# Side-chain swaps in a minibinder against lactoylglutathione lyase

The target was a bacterial lactoylglutathione lyase.

Target sequence: MKIEHIAIWVQNLEQMRAFYETYFGAISSAKYHNPTKNFQSYFLSFEQGARLELMHKPEVNNISQTVENQRLGIIHLAISVGSKEQVDKLTKKLQENEFQVVGEPRMTGDGYYESVILDPENNLIEITE

Starting minibinder sequence: QLSPETRLNILMIASTKQKIAQAAARIKAKGGGGAAAADEREYRSLVKYLKRLQKRLRELLEEQQ

The predicted pose of the binder on its target:
């Protein structure tokens, strides 16, 4: 068994798609559209591993969790970028484009080299080796 | 047609304009002054960010021409 995909609700479907395409090299499926339910989605593929499903409906508009107001459930996505050098490079690029870095690149206590950033909708993304 | 980076920049411009309008509305609702100080800082920061996004968009469109 493997995780085939993880799904998230998003407010701005096209912005979130473009973000993952720009910074994480995601390849997008065609848009799925169910007009009866006003539901739209993309599946984003990476070089390997699970896909990320971005889902949108107008009625799903409640506030996402923040760093200061965490709740039970899925907390973050961890995306492997291949090397410590790539962690540093991508984190710096995101910071230069004014995305929020909440954890600078470092070795973790459990032996991973990673940084922590927020995507455009404040989801926690670990950029790991 | 458009690169993912150019599409993202266009979409960030649109969302930033919405955030500016929302911050302006909160300042107006609070009557300005001390009660709105955090919103006023946010407003000014968003306006500066919008200008940088717009400059970056011009650069990206020139690169695609």
């Amino acid at each position: 068994m493997k995780i085939e995909h993880i799904a998230i609700w998003v407010q701005n479907l096209e912005q979130m798609r473009a973000f993952y395409e720009t910074y994480f090299g995601a390849i997008s499926s065609a848009k799925y559209h169910n007009p009866t339910k006003n539901f739209q989605s993309y599946f984003l593929s990476f070089e390997q591993g699970a896909r990320l499903e971005l889902m949108h409906k107008p009625e799903v508009n409640n506030i996402s969790q923040t760093v200061e107001n965490q709740r039970l459930g899925i907390i973050h996505l961890a995306i492997s970028v291949g090397s410590k050098e790539q962690v540093d490079k991508l984190t710096k690029k995101l910071q230069e484009n004014e995305f929020q870095v909440v954890g600078e690149p470092r070795m973790t206590g459990d032996g991973y080299y990673e940084s922590v950033i927020l995507d455009p909708e404040n989801n926690l993304i670990e950029i790991t080796e | 047609q458009l690169s993912p980076e150019t599409r993202l920049n266009i979409l960030m411009i649109a969302s930033t304009k919405q955030k500016i309008a929302q911050a302006a509305a909160r300042i107006k609702a609070k009557g300005g002054g001390g009660a709105a100080a955090a919103d006023e800082r946010e407003y000014r920061s968003l306006v500066k960010y919008l200008k940088r996004l717009q400059k970056r968009l011009r650069e990206l469109l020139e690169e695609q021409q």

No assay was performed; all structures and effects on binding are model predictions.

## 1. Arg7→Leu

The first candidate replaced the binder's Arg7, on helix 1, which formed a salt bridge with target Glu21 and lay near the like-charged target Arg17. Relative to the starting baseline, Arg7→Leu made a far poorer predicted binder. No reliable pose emerged, and the swap was dropped. Losing the ion pair may have cost more than relieving the repulsion gained.

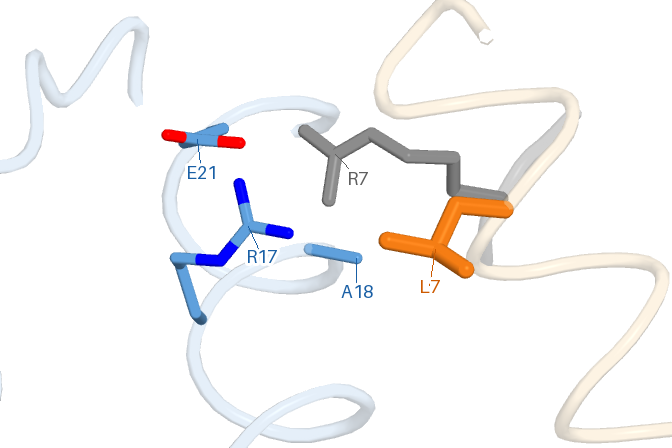
Arg7→Leu, with the old side chain gray, the new one orange, and target Arg17, Ala18 and Glu21 blue. Only one of the repeated predictions is pictured each time, with dashes for its possible hydrogen bonds; only those that persist from model to model count as bonds in the text.

## 2. Leu8→Met + Glu42→Arg

Binder Leu8, on helix 1, nestled against target Ala18, Phe19, Thr22 and Tyr23; Glu42, on helix 2, had no persistent partner. Introducing both swaps sharply lowered predicted affinity, and the baseline stood. The binder could not be placed with confidence, so the effects of a flexible methionine and a charge reversal remained unresolved.

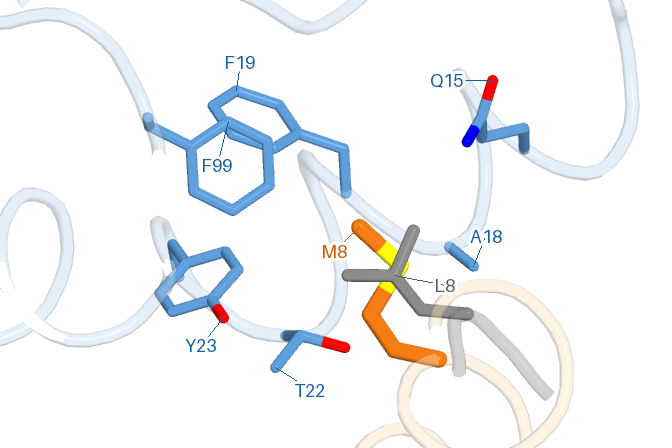
Leu8→Met beside target Gln15, Ala18, Phe19, Thr22, Tyr23 and Phe99.

## 3. Pro4→Asp + Leu8→His

This candidate changed binder Leu8 along with Pro4, which touched target Glu21 and made a backbone hydrogen bond to target Thr22. The pair was a large predicted loss for binding and was discarded. The pose was uncertain, but polar histidine plausibly suited the largely nonpolar patch poorly, and aspartate may have repelled Glu21.

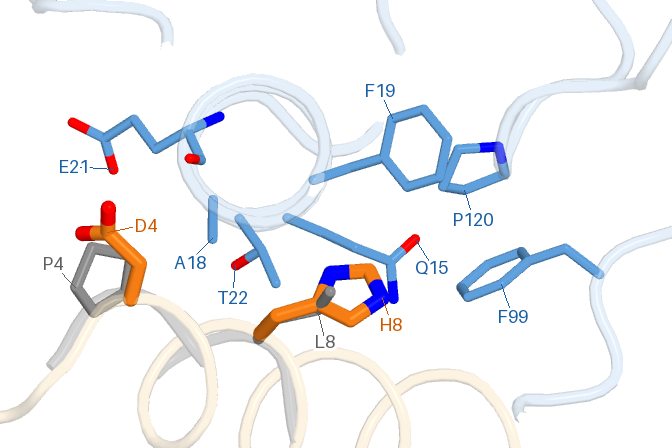
Pro4→Asp + Leu8→His overlaid on the baseline pose, with target Gln15, Ala18, Phe19, Glu21, Thr22, Phe99 and Pro120.

## 4. Glu5→His + Tyr49→Ile

Binder Glu5, on helix 1, met target Thr22 through packing and a backbone hydrogen bond, while Tyr49, on helix 2, rested against target Glu98. Against the target, these swaps made for a worse predicted binder and were not kept. With both helices altered and no dependable pose, neither swap could be singled out.

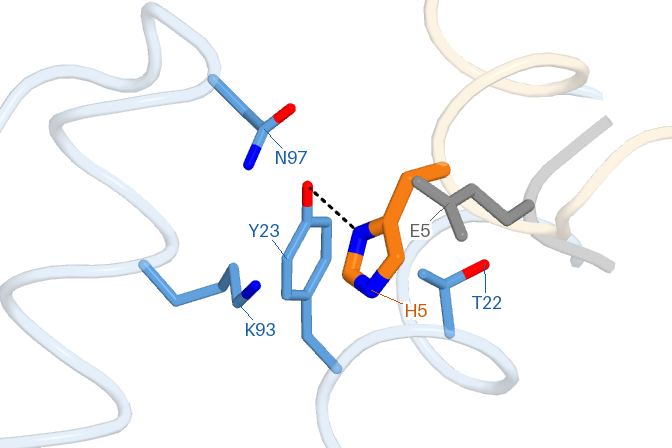
Glu5→His beside target Thr22, Tyr23, Lys93 and Asn97.

## 5. Leu8→Ile + Tyr49→Arg

Binder Leu8, on the patch around target Phe19, became its isomer, and binder Tyr49, beside target Glu98, became a cation. The combination weakened predicted binding, leaving the baseline in place. No clear pose showed arginine pairing with Glu98. Lost aromatic packing was one possible cause, though it was not tested separately.

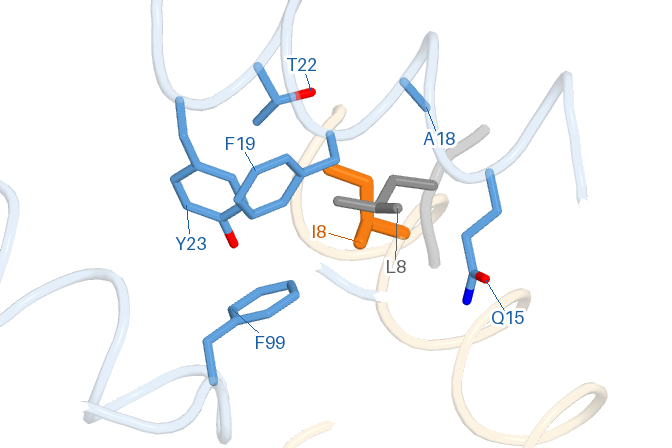
Leu8→Ile beside target Gln15, Ala18, Phe19, Thr22, Tyr23 and Phe99.

## 6. Met12→Arg

Binder Met12, on helix 1, lay against the target's loop residue Phe99. With Met12→Arg, modelled engagement of the target was reduced, and the swap was set aside. The new contacts could not be established, but a charged group was probably a poor substitute for a nonpolar thioether beside this ring.

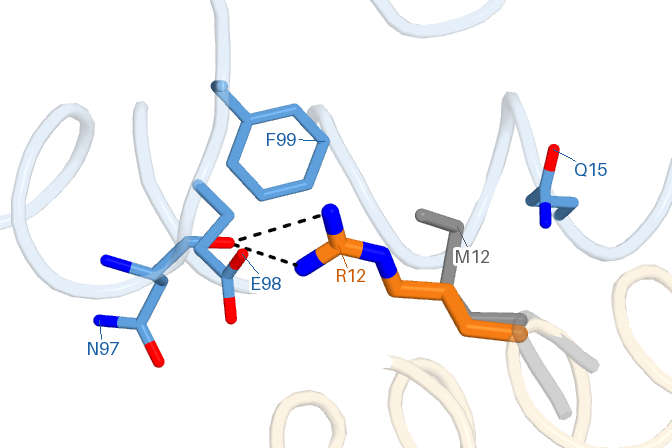
Met12→Arg beside target Gln15, Asn97, Glu98 and Phe99.

## 7. Met12→Glu + Arg52→Tyr

Here binder Met12, the partner of target Phe99, changed together with Arg52, which formed a salt bridge from helix 2 to target Glu98. Compared with the baseline, the candidate was a much poorer predicted binder and was rejected. It had no well-defined pose. Charge at a nonpolar contact and loss of the ion pair could each have contributed.

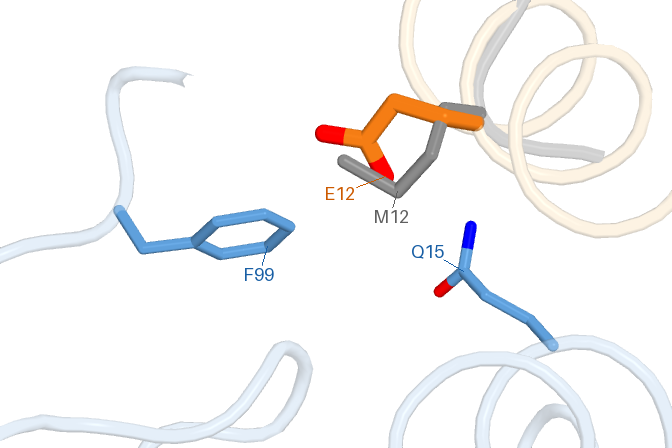
Met12→Glu overlaid on the baseline pose, with target Gln15 and Phe99.

## 8. Leu8→Ile + Glu62→Lys

Binder Leu8 contacted target Ala18, Phe19, Thr22 and Tyr23, whereas Glu62, late in helix 2, had no lasting target contact. Introducing these swaps greatly raised predicted affinity, and the candidate became the baseline.

Ile8 kept leucine's partners and added target Phe99; Lys62 found no regular partner. Binder Pro4 shifted its packing from target Glu21 to Thr22, binder Glu5 reached target Tyr23 and Lys93, and both lost their backbone hydrogen bonds to Thr22. Helix 1 appeared to have resettled, but this candidate alone could not show which swap was responsible.

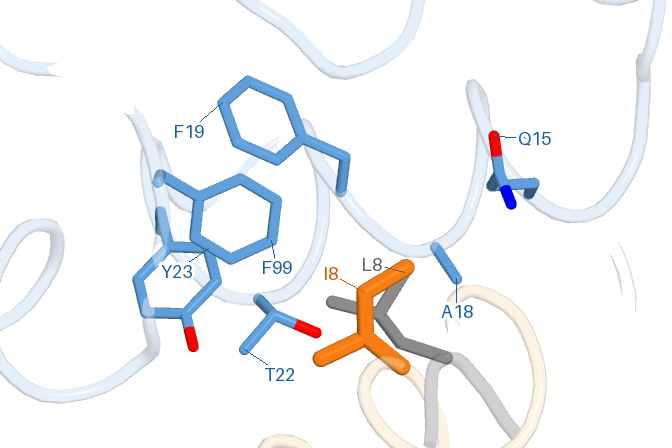
Leu8→Ile among target Gln15, Ala18, Phe19, Thr22, Tyr23 and Phe99.

## 9. Ile8→Leu + Met12→Gln

In the new baseline, binder Ile8 covered the patch around target Phe19, and binder Met12 touched target Gln15, Phe99 and Pro120. Swapping both was a large predicted loss for binding, and the pair was dropped.

Leu8 gained target Gln15 but lost Phe99, while Gln12 only grazed those two residues. The hydrogen bonds from binder Leu11 and Ser15 to target Gln15 also vanished. Polar glutamine probably could not reproduce methionine's packing.

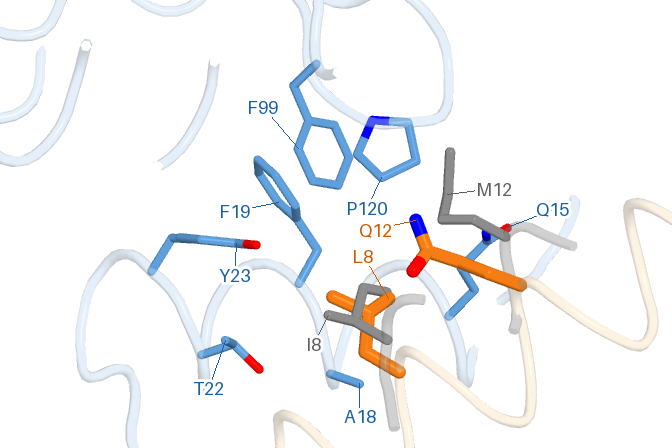
Ile8→Leu + Met12→Gln beside target Gln15, Ala18, Phe19, Thr22, Tyr23, Phe99 and Pro120.

## 10. Arg7→Asp + Ile8→Tyr

Binder Arg7 no longer held a consistent contact, while binder Ile8 lay against target Ala18, Phe19, Thr22, Tyr23 and Phe99. These swaps made for a far worse predicted binder, and the baseline stayed. No trustworthy pose was found. Tyrosine may have been too bulky, or aspartate unfavorable near target Glu21.

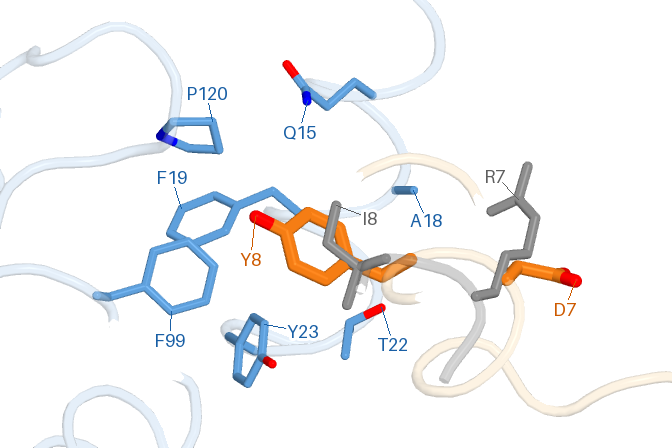
Arg7→Asp + Ile8→Tyr beside target Gln15, Ala18, Phe19, Thr22, Tyr23, Phe99 and Pro120.

## 11. Ile8→Leu

Binder Ile8, on the same patch, now reverted to leucine alone. The swap strengthened predicted binding and was carried forward. Leu8 touched target Ala18, Phe19, Tyr23 and Phe99, giving up Thr22; leucine's greater preference for helices may have helped.

This baseline differed from the start only by Glu62→Lys, which pointed to that swap as the source of candidate 8's gain, although direct contacts did not explain it. It also differed from candidate 9 only at position 12, tying that loss to Met12→Gln.

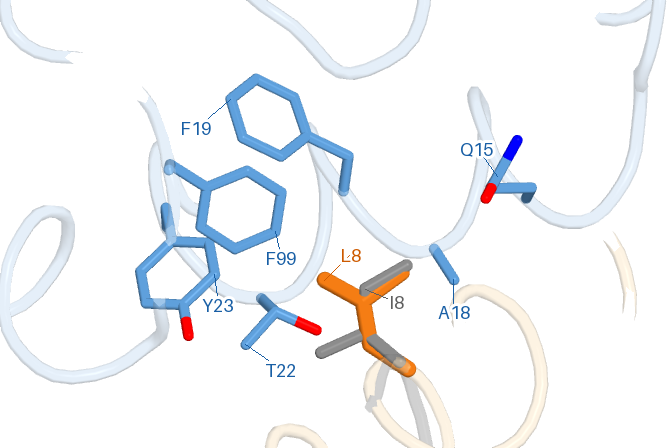
Ile8→Leu beside target Gln15, Ala18, Phe19, Thr22, Tyr23 and Phe99.

## 12. Lys19→Tyr + Arg52→Pro

Binder Lys19, on helix 1, merely brushed target Pro120, while binder Arg52 lay along target Glu98 and paired with its charge. With both swapped, computed engagement fell far below the baseline, which was retained. The pose was unresolved. Proline removed the cation and, lacking a backbone amide hydrogen, probably disturbed helix 2.

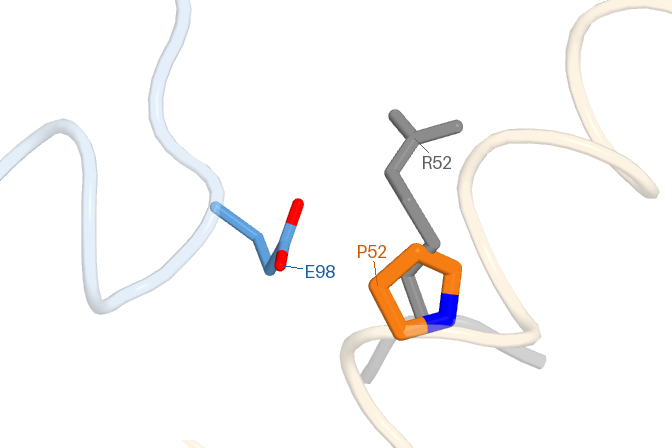
Arg52→Pro overlaid on the baseline pose, with target Glu98.

## 13. Tyr49→Glu + Arg56→Tyr

Binder Tyr49 leaned on target Glu98 and hydrogen-bonded to its backbone. Arg56, also on helix 2, hydrogen-bonded to the backbone of target Glu96 and to target Asn97, against which it also packed. Relative to the baseline, the swaps gave a far poorer predicted binder and were discarded. No convincing pose remained. The hydrogen-bond network was probably lost, and the new glutamate may have repelled this acidic stretch.

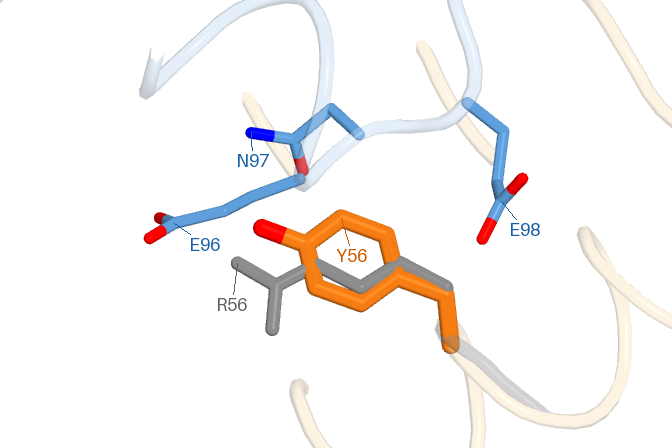
Arg56→Tyr overlaid on the baseline pose, with target Glu96, Asn97 and Glu98.

## 14. Glu5→Tyr + Leu8→Met

Binder Glu5 touched target Tyr23 and Lys93, forming a salt bridge with the latter; binder Leu8 met target Ala18, Phe19, Tyr23 and Phe99. Introducing the pair raised predicted affinity, and both swaps entered the baseline.

Tyr5 gave up the salt bridge but spread across target Thr22, Tyr23 and Lys93. Met8 exchanged target Tyr23 for Gln15 and kept its other partners. The ring and the flexible chain may have shared the surface well. Neither earned separate credit, and Leu8→Met had accompanied a large loss in candidate 2.

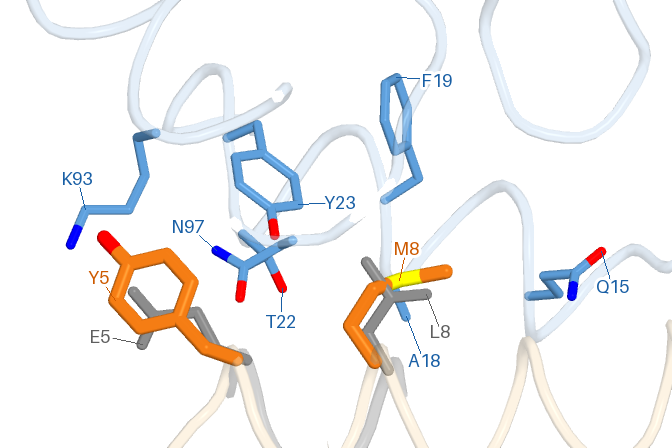
Glu5→Tyr + Leu8→Met beside target Gln15, Ala18, Phe19, Thr22, Tyr23, Lys93 and Asn97.

## 15. Leu11→Ala

Binder Leu11, on helix 1, engaged target Gln15 through packing and a backbone hydrogen bond. Leu11→Ala was a large predicted loss for binding and was not adopted. The binder's placement became uncertain. Because alanine retains the backbone and favors helices, lost side-chain packing was the likely cause.

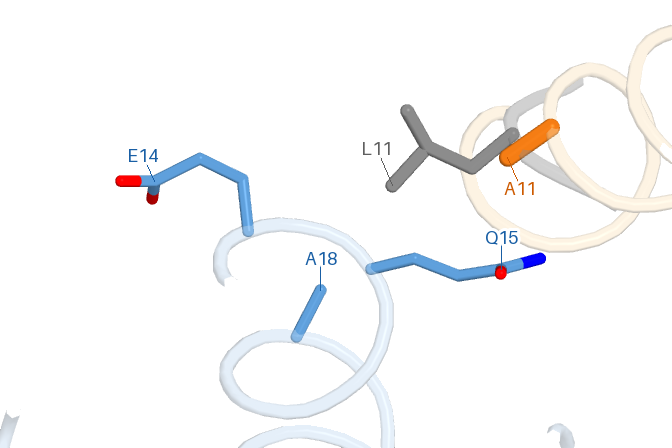
Leu11→Ala beside target Glu14, Gln15 and Ala18.

## 16. Met8→Gln + Leu11→Gln

Binder Met8 contacted target Gln15, Ala18, Phe19 and Phe99, sharing Gln15 with binder Leu11. Two glutamines made for a much worse predicted binder, and the baseline held. No reliable pose was obtained. Glutamine roughly preserves size, so added polarity was the more plausible explanation.

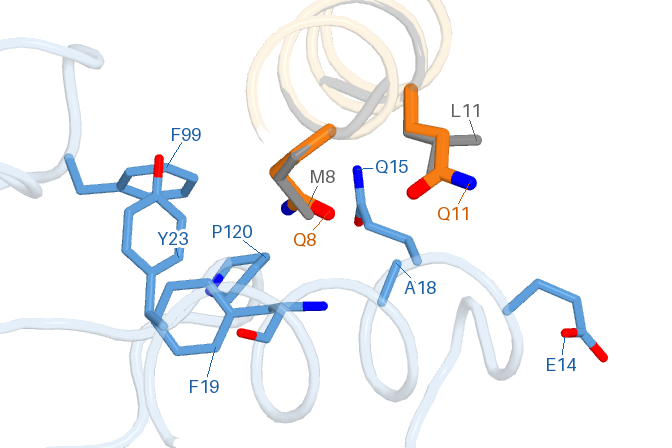
Met8→Gln + Leu11→Gln overlaid on the baseline pose, with target Glu14, Gln15, Ala18, Phe19, Tyr23, Phe99 and Pro120.

## The final design and the target's preferences

Candidate 14 was the best overall, carrying Glu5→Tyr + Leu8→Met + Glu62→Lys. Its predicted binding far exceeded that of the start, and its interface was modelled with confidence.

Final sequence: QLSPYTRMNILMIASTKQKIAQAAARIKAKGGGGAAAADEREYRSLVKYLKRLQKRLRELLKEQQ

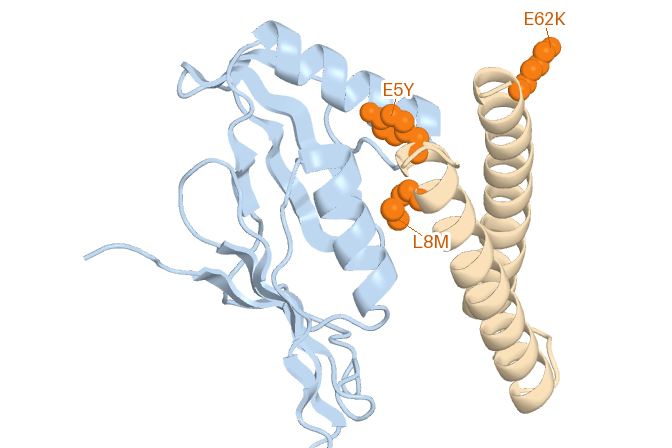
The final complex, with the target pale blue, the binder pale orange, and side chains differing from the start as orange spheres.

On binder helix 1, the predictions favored nonpolar side chains facing target Gln15, Ala18, Phe19 and Phe99: leucine at 8 (or methionine when paired with Tyr5), leucine at 11 and methionine at 12. At one edge, binder Pro4 and Tyr5 covered target Thr22, with the tyrosine extending to target Tyr23 and Lys93. At the other, binder Ser15 hydrogen-bonded to target Gln15.

On helix 2, they favored keeping hydrogen-bond donors and positive charge, with Tyr49, Arg52 and Arg56 engaging target Glu96, Asn97 and Glu98, and binder Leu53 adding packing. Lysine was preferred to glutamate at binder position 62, despite making no persistent contact.

The predictions disfavored charged or polar replacements for binder Met12, shortening Leu11 and, in the starting design, leucine in place of Arg7. On the less direct evidence of paired swaps, they also argued against polar residues at 8, proline within helix 2, and acidic groups facing target Glu98.